Engineer: The target is a GIY-YIG domain-containing protein from the Parcubacteria group.

Target sequence: MHYVYVLKSKKNDSLYIGITTNIIRRIEEHNTGDNISTKRYMPWVCVYFEGYFSKEDALKRETNLKVFGKAYGQLKGRIKNSLLMLKR

Starting nanobody, numbered sequentially along the chain: QVQLVESGGSLVQPGGSLRLSCAASGRTISDLIVGWFRQAPGKEREFVAAILPSRGIANYADSAKGRFTLSRDNTKNTVYLQMNSLKPDDTAVYYCAANHDGIVGGYGFNPEYWGQGTQVTVSS

Here is the predicted structure of the unmutated complex.
């Protein structure tokens, strides 16, 4: 199973979009300073993830979310309440 | 800790071409989303284009599609914006901007690092 996931920083309004096969381990890595891209904005909370059986489908989805297109805007609209409920 | 220096802004005639350069230091551009914003006098700063570090995939604002092309040279740690078929409406200060790969915001690209800007003027 390949996961495309979204984290929200508790430090600022930044979101992080990534792909993994082990979402629990990957979130721990982000929150222990093991990822240079996310270290500055720790701690992170997972607010969304989706699973794909195909790695290629997951990669395409991750790319579409990161290229600042309609997919990102639509996702944010769909998870508005999850983004607002971020207290963890 | 990331510094961005733009260059290449100039006065050009309508229909002309110009290439902007953004030299990065402090981190390799292979770890960054790098892009361009522009601000015309009396207007808000607007997104122009950005390039992802993996696979070299770029996204463009509608005003830039078909005319502007992003590319990068990892050996020079530099991103280029090739601007063709320039119009007077393209007149603006162009800012290079960057953030770490994966970090996004409102409409995707949410830069933490900014250059000082380079002036592009398109006039007859």
């Amino acid at each position: 199973m390949h996961y495309v996931y979204v984290l929200k920083s508790k430090k600022n309004d930044s979101l992080y979009i990534g792909i993994t096969t082990n979402i629990i381990r990957r979130i721990e890595e982000h929150n222990t300073g093991d990822n240079i891209s996310t270290k500055r904005y720790m701690p992170w909370v997972c607010v969304y993830f989706e699973g794909y059986f195909s790695k290629e489908d997951a990669l395409k989805r991750e790319t579409n979310l990161k290229v600042f297109g309609k997919a990102y805007g639509q996702l944010k609209g769909r998870i508005k309440n999850s983004l607002l409920m971020l207290k963890r | 800790q990331v510094q961005l220096v733009e260059s290449g802004g100039s006065l050009v005639q309508p229909g002309g071409s110009l290439r902007l350069s953004c030299a990065a230091s402090g981190r390799t551009i292979s770890d960054l989303i790098v892009g361009w914003f522009r601000q015309a006098p009396g207007k808000e700063r607007e997104f122009v284009a950005a390039i992802l570090p993996s696979r070299g995939i770029a996204n463009y604002a509608d005003s830039a599609k078909g005319r502007f092309t992003l590319s990068r040279d990892n050996t020079k740690n530099t991103v280029y914006l090739q601007m063709n078929s320039l119009k007077p409406d393209d007149t603006a200060v162009y800012y290079c901007a960057a953030n770490h790969d994966g970090i996004v915001g409102g409409y995707g690209f949410n830069p933490e690092y900014w250059g000082q800007g380079t002036q592009v003027t398109v006039s007859s």

Analyst: The structures are computed, and every statement about binding is a prediction drawn from them, not a measurement.

Engineer: What does G102->D do in the binder's CDR3?

Analyst: Predicted affinity decreases. G102 forms a backbone-to-backbone hydrogen bond with I17, on a target strand, whereas the aspartate variant has no reliable bound arrangement. Such close backbone pairing may leave little room for a side chain.

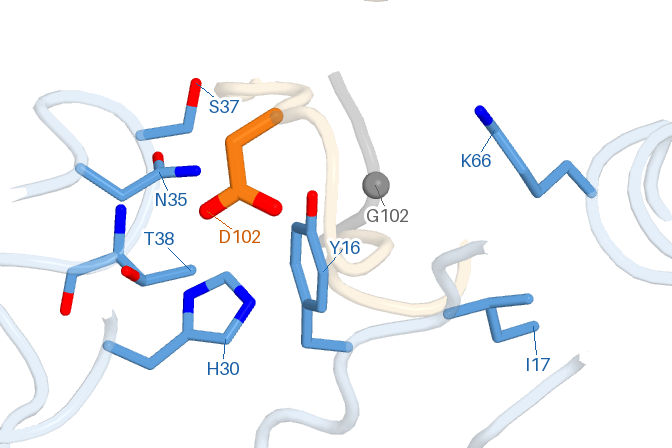
G102->D near target Y16, I17 and S37, with the old side chain gray, the new one orange and target residues blue. The close-ups each come from a single predicted structure, whose polar contacts are dashed; only those that persist from model to model count as bonds in the text.

Engineer: And G105->A, further along that loop?

Analyst: Predicted affinity is essentially unchanged, so the starting design remains the reference. The backbone of G105 hydrogen-bonds to target Y72, while alanine only grazes D13, S14, Y72 and K76. Binder I57 gains contact with target V67, which may offset the lost bond.

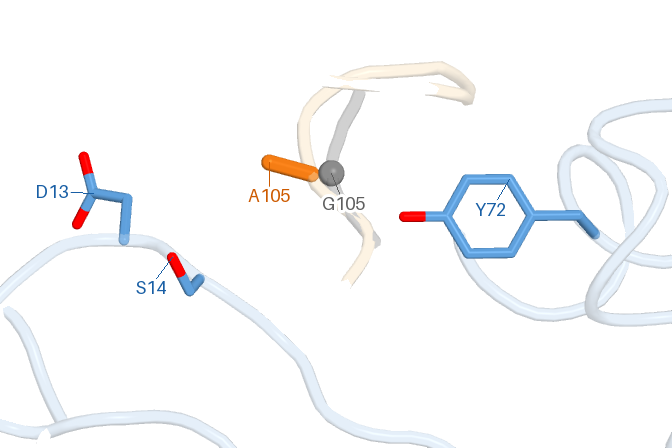
G105->A with target D13, S14 and Y72.

Engineer: How does R55->S in CDR2 fare?

Analyst: It is expected to help, and this variant becomes the reference. Arginine just brushes target L59, and serine lightly touches L59 and T63. Elsewhere, binder F109 gains a backbone hydrogen bond with target K66. Removing a long, positive side chain may let the binder settle closer to this lysine-rich helical region.

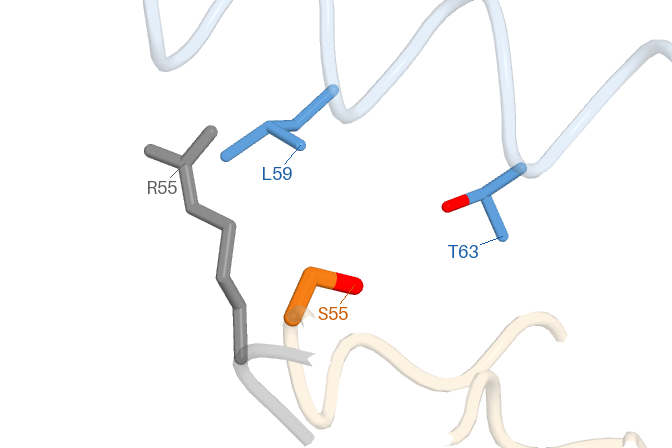
R55->S beside target L59 and T63.

Engineer: What about L52->I, also in CDR2?

Analyst: That replacement is expected to hurt. Leucine rests against target T63 and K66, and isoleucine keeps both and adds V67, so the contacts alone don't explain the result. Branching nearer the backbone may suit this spot less well.

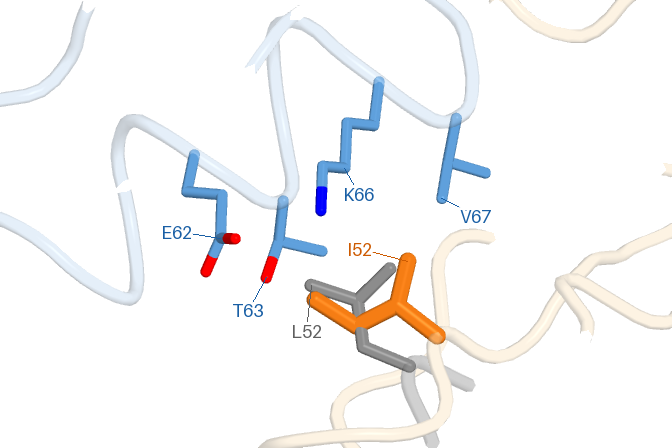
L52->I among target E62, T63, K66 and V67.

Engineer: What happens with N59->G in the same loop?

Analyst: Predicted affinity increases, and the glycine is carried into the reference. Asparagine hydrogen-bonds to target N64 and leans on V67, whereas glycine only skims T63, V67 and F68. Binder L52 now reaches target E62, although binder V104 loses contact with K66. Room for the target helix to approach seems to be worth more than the hydrogen bond.

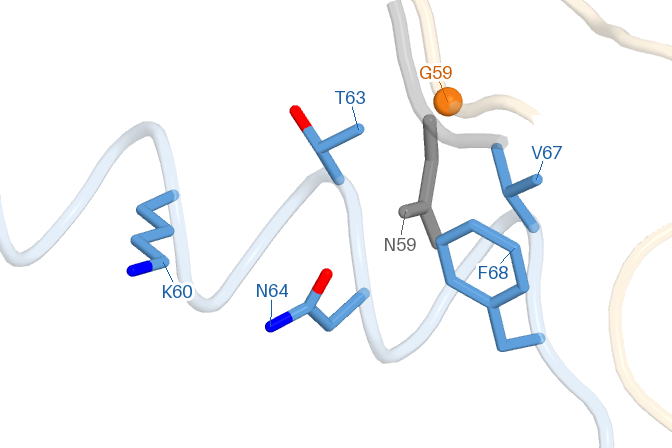
N59->G facing target T63, N64, V67 and F68.

Engineer: Suppose CDR3 takes G102->S.

Analyst: Predicted affinity decreases. Glycine's backbone bond to target I17 disappears, and serine makes no lasting contact. Binder V104 loses its backbone bond and packing with target L15, and binder I33 leaves K66. New contacts, from binder I103 to target S14 and T38 and from V104 to Y41, suggest that the loop has slipped out of its strand pairing.

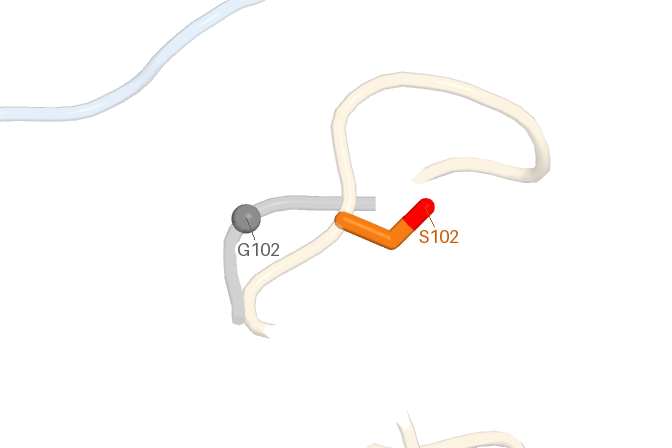
G102->S, with no target residue near enough to be drawn.

Engineer: What about I33->L in CDR1 together with G102->T?

Analyst: The pair is expected to hurt badly. I33 lies against target K66, while leucine only grazes K66 and V67. Threonine contacts target Y16 and W44 but lacks glycine's bond to I17. Binder D31 and D101 pick up target I36 and Y16 respectively, yet binder I103 leaves Y16 and V104 again lets go of L15. This resembles the serine disruption, though the loss cannot be divided between the replacements.

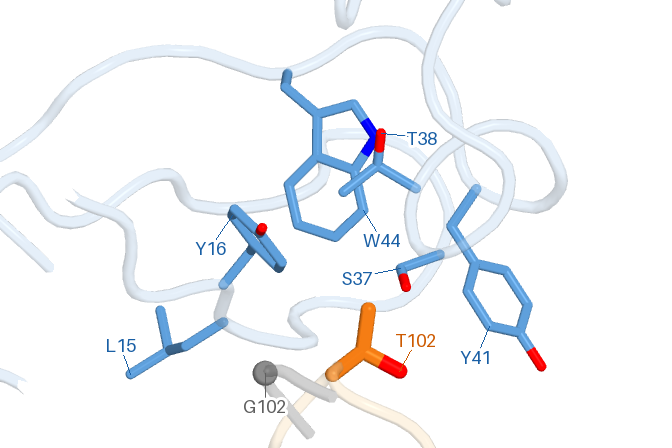
G102->T with target L15, Y16, Y41 and W44.

Engineer: And G59->S in CDR2 combined with Y107->L in CDR3?

Analyst: Predicted affinity decreases sharply. In the reference both positions touch the target lightly, G59 at T63, V67 and F68, and Y107 at G69 and Y72. The variant has no dependable docked structure. Serine may crowd the helix, or leucine may be a poor substitute for the flat ring, but neither is tested alone.

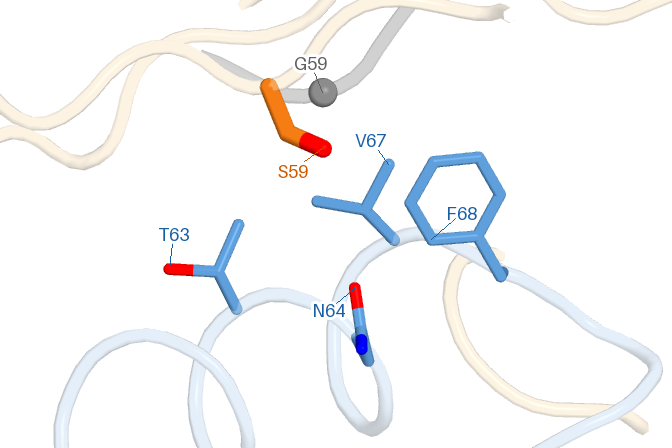
G59->S near target T63, N64, V67 and F68.

Engineer: How does the binder respond to L52->R?

Analyst: With a large decrease in predicted affinity. Leucine nestles against target E62, T63 and K66, and with arginine no convincing complex emerges. Pairing with E62 might look attractive, but arginine is longer and would also bring positive charge near K66. Together with isoleucine, this suggests that the site favors leucine's particular shape.

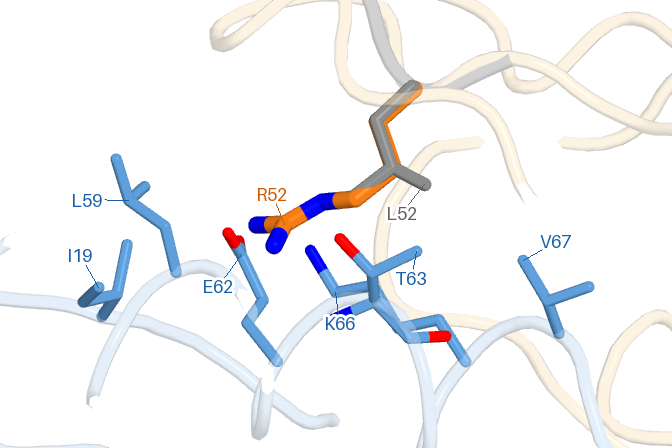
L52->R with target L59, E62, T63, K66 and V67.

Engineer: What does D101->L do in CDR3?

Analyst: It is expected to hurt a great deal. The aspartate forms a salt bridge with target K66, which leucine cannot do, and the binder's placement becomes uncertain.

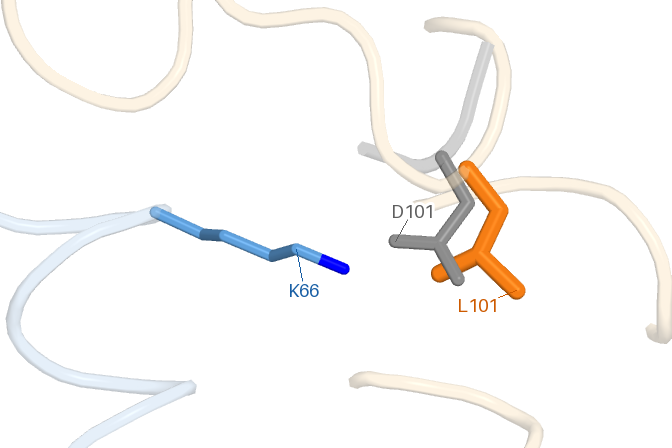
D101->L beside target K66.

Engineer: And a polar residue there, D101->T?

Analyst: Predicted affinity again decreases steeply, with no trustworthy binding mode. Threonine offers a hydroxyl but no charge, so polarity alone apparently cannot replace the salt bridge to target K66.

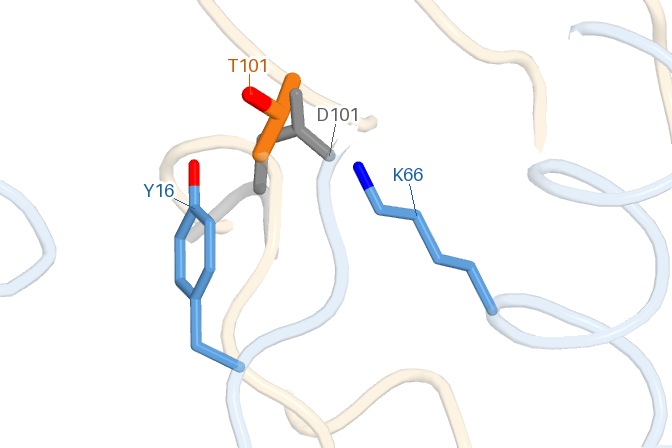
D101->T near target Y16 and K66.

Engineer: What comes of G102->V?

Analyst: This is expected to hurt. Valine sits against target S37, Y41 and W44, but glycine's bond to I17 is gone. Binder I103 leaves target Y16, contacts Y72 and takes over the backbone bond to L15 from V104. The loop appears to shift by a residue, and its new hydrophobic contacts seem not to repay the lost pairing.

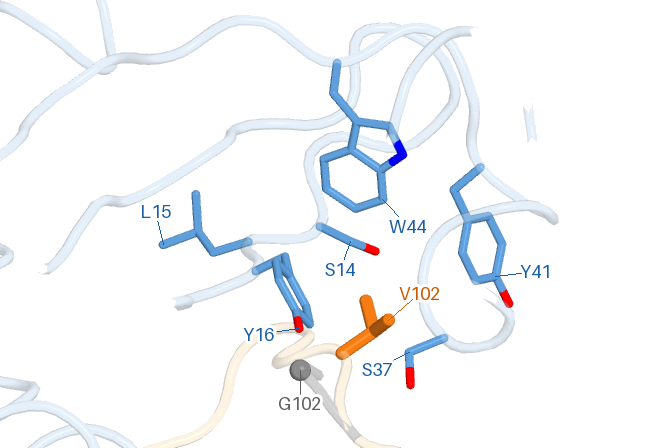
G102->V among target L15, Y16, S37, Y41 and W44.

Engineer: What about D101->A?

Analyst: A large decrease in predicted affinity follows. The salt bridge to target K66 is removed, and no bound position is modelled with confidence. Since small, polar and bulky neutral residues all fare this way, the missing negative charge is the likeliest cause.

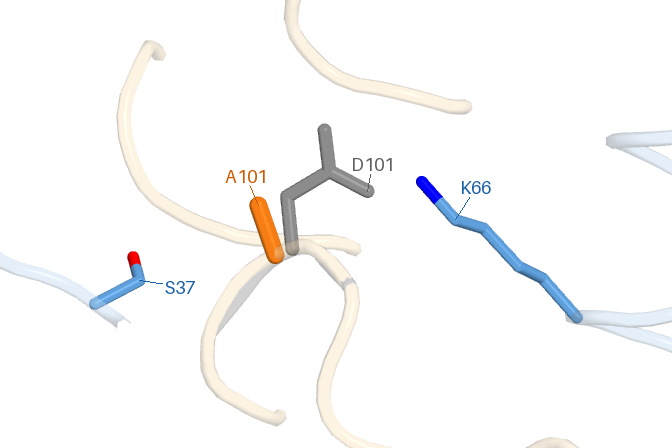
D101->A with target S37 and K66.

Engineer: How about R27->L in CDR1 along with G105->N in CDR3?

Analyst: Predicted affinity increases greatly, and both replacements enter the reference. R27 had only brushed target I36, and G105 had a backbone bond to Y72. Neither new residue holds a steady contact. Instead, binder Y107 now lies against target Y72 and G73, while binder D101 comes near the like-charged E62. The benefit may be indirect, through a CDR3 shape that seats the tyrosine better, but neither replacement can be credited alone.

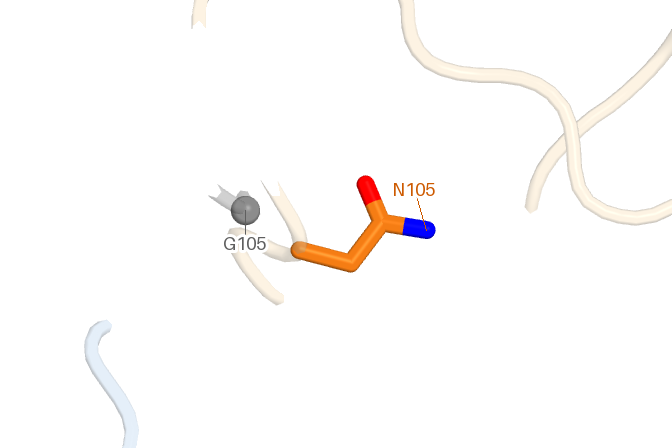
G105->N, with no target residue close enough to appear.

Engineer: What is the effect of F109->V in CDR3?

Analyst: It is expected to hurt substantially. F109 covers target V67, and its backbone hydrogen-bonds to those of K66 and V67. Valine contacts only G69. Binder G108 picks up a backbone bond to V67 and binder V104 meets Y16, but Y107 comes off target G69 and Y72. D101 also moves away from E62, without rescuing the variant. The large ring probably holds this stretch of loop in position.

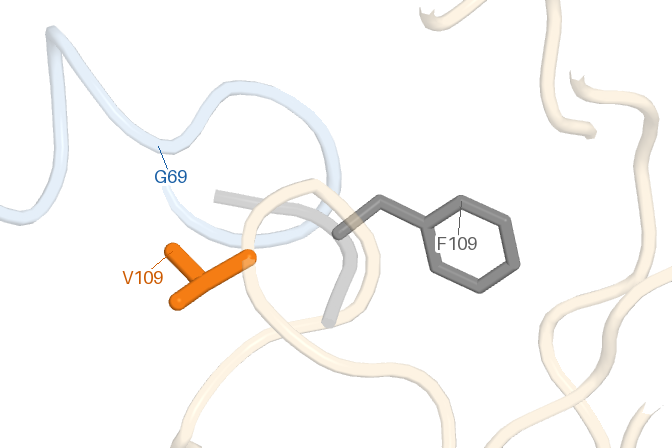
F109->V next to target G69.

Engineer: And G59->N, restoring the original CDR2 residue?

Analyst: Predicted affinity decreases markedly. Where glycine touches lightly, asparagine presses on target T63 and F68 and hydrogen-bonds to N64. However, binder L52 loses target K66, Y107 loses Y72, and F109 loses its backbone bond to K66. As in the earlier comparison, asparagine seems to make local contacts at the expense of the wider fit.

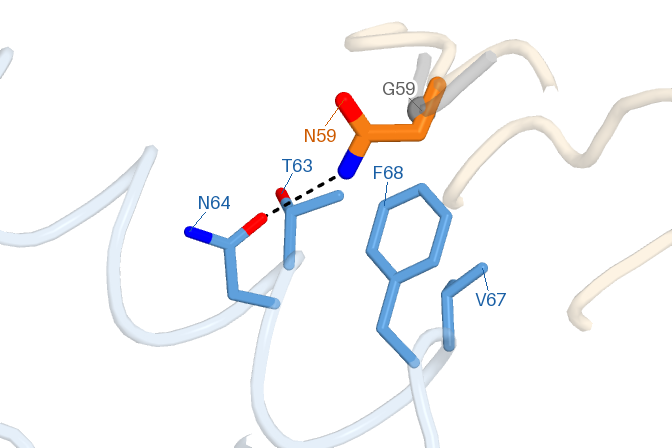
G59->N with target T63, N64, V67 and F68.

Engineer: Which design comes out best overall?

Analyst: The one carrying R27->L, R55->S, N59->G and G105->N. Its predicted affinity is far above that of the start, and its interface is modelled with confidence.

Its sequence is: QVQLVESGGSLVQPGGSLRLSCAASGLTISDLIVGWFRQAPGKEREFVAAILPSSGIAGYADSAKGRFTLSRDNTKNTVYLQMNSLKPDDTAVYYCAANHDGIVNGYGFNPEYWGQGTQVTVSS

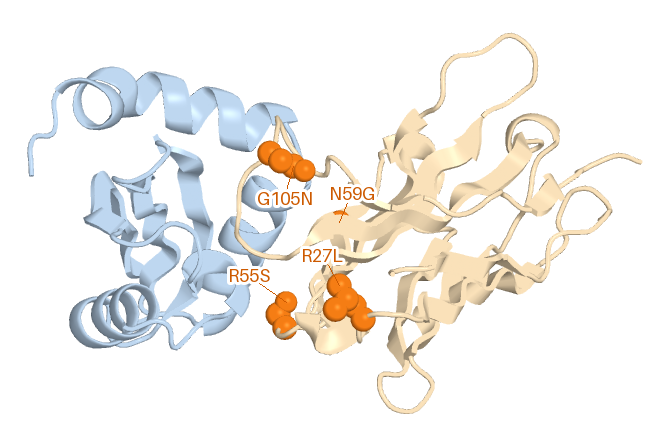
The final complex, with the target pale blue, the binder pale orange and side chains that differ from the start as orange spheres.

Engineer: What does this target want from a binder?

Analyst: The predictions favor a CDR3 that pairs its backbone with the target strand, G102 with I17 and V104 with L15. Hydrophobic side chains accompany that pairing, with binder I103 on target Y16 and W44, and V104 on L15, I17 and Y72. Target K66 calls for a negative partner, supplied by D101 even with E62 nearby.

Along the target's helical face, they favor leucine at binder position 52 against E62, T63 and K66, and a large aromatic at 109 over V67. Binder Y107 lies on G69, Y72 and G73, and framework F47 covers V67 and F68, though neither is varied alone. Small residues do better at binder 55 and 59, serine and glycine respectively, while L27 and N105 are supported only as a pair.

The predictions argue against adding a side chain at binder 102, neutralizing 101, shrinking 109 to valine, putting isoleucine or arginine at 52, or returning asparagine to 59. A new local contact is a poor trade when it displaces the backbone pairing or loosens the fit around target K66.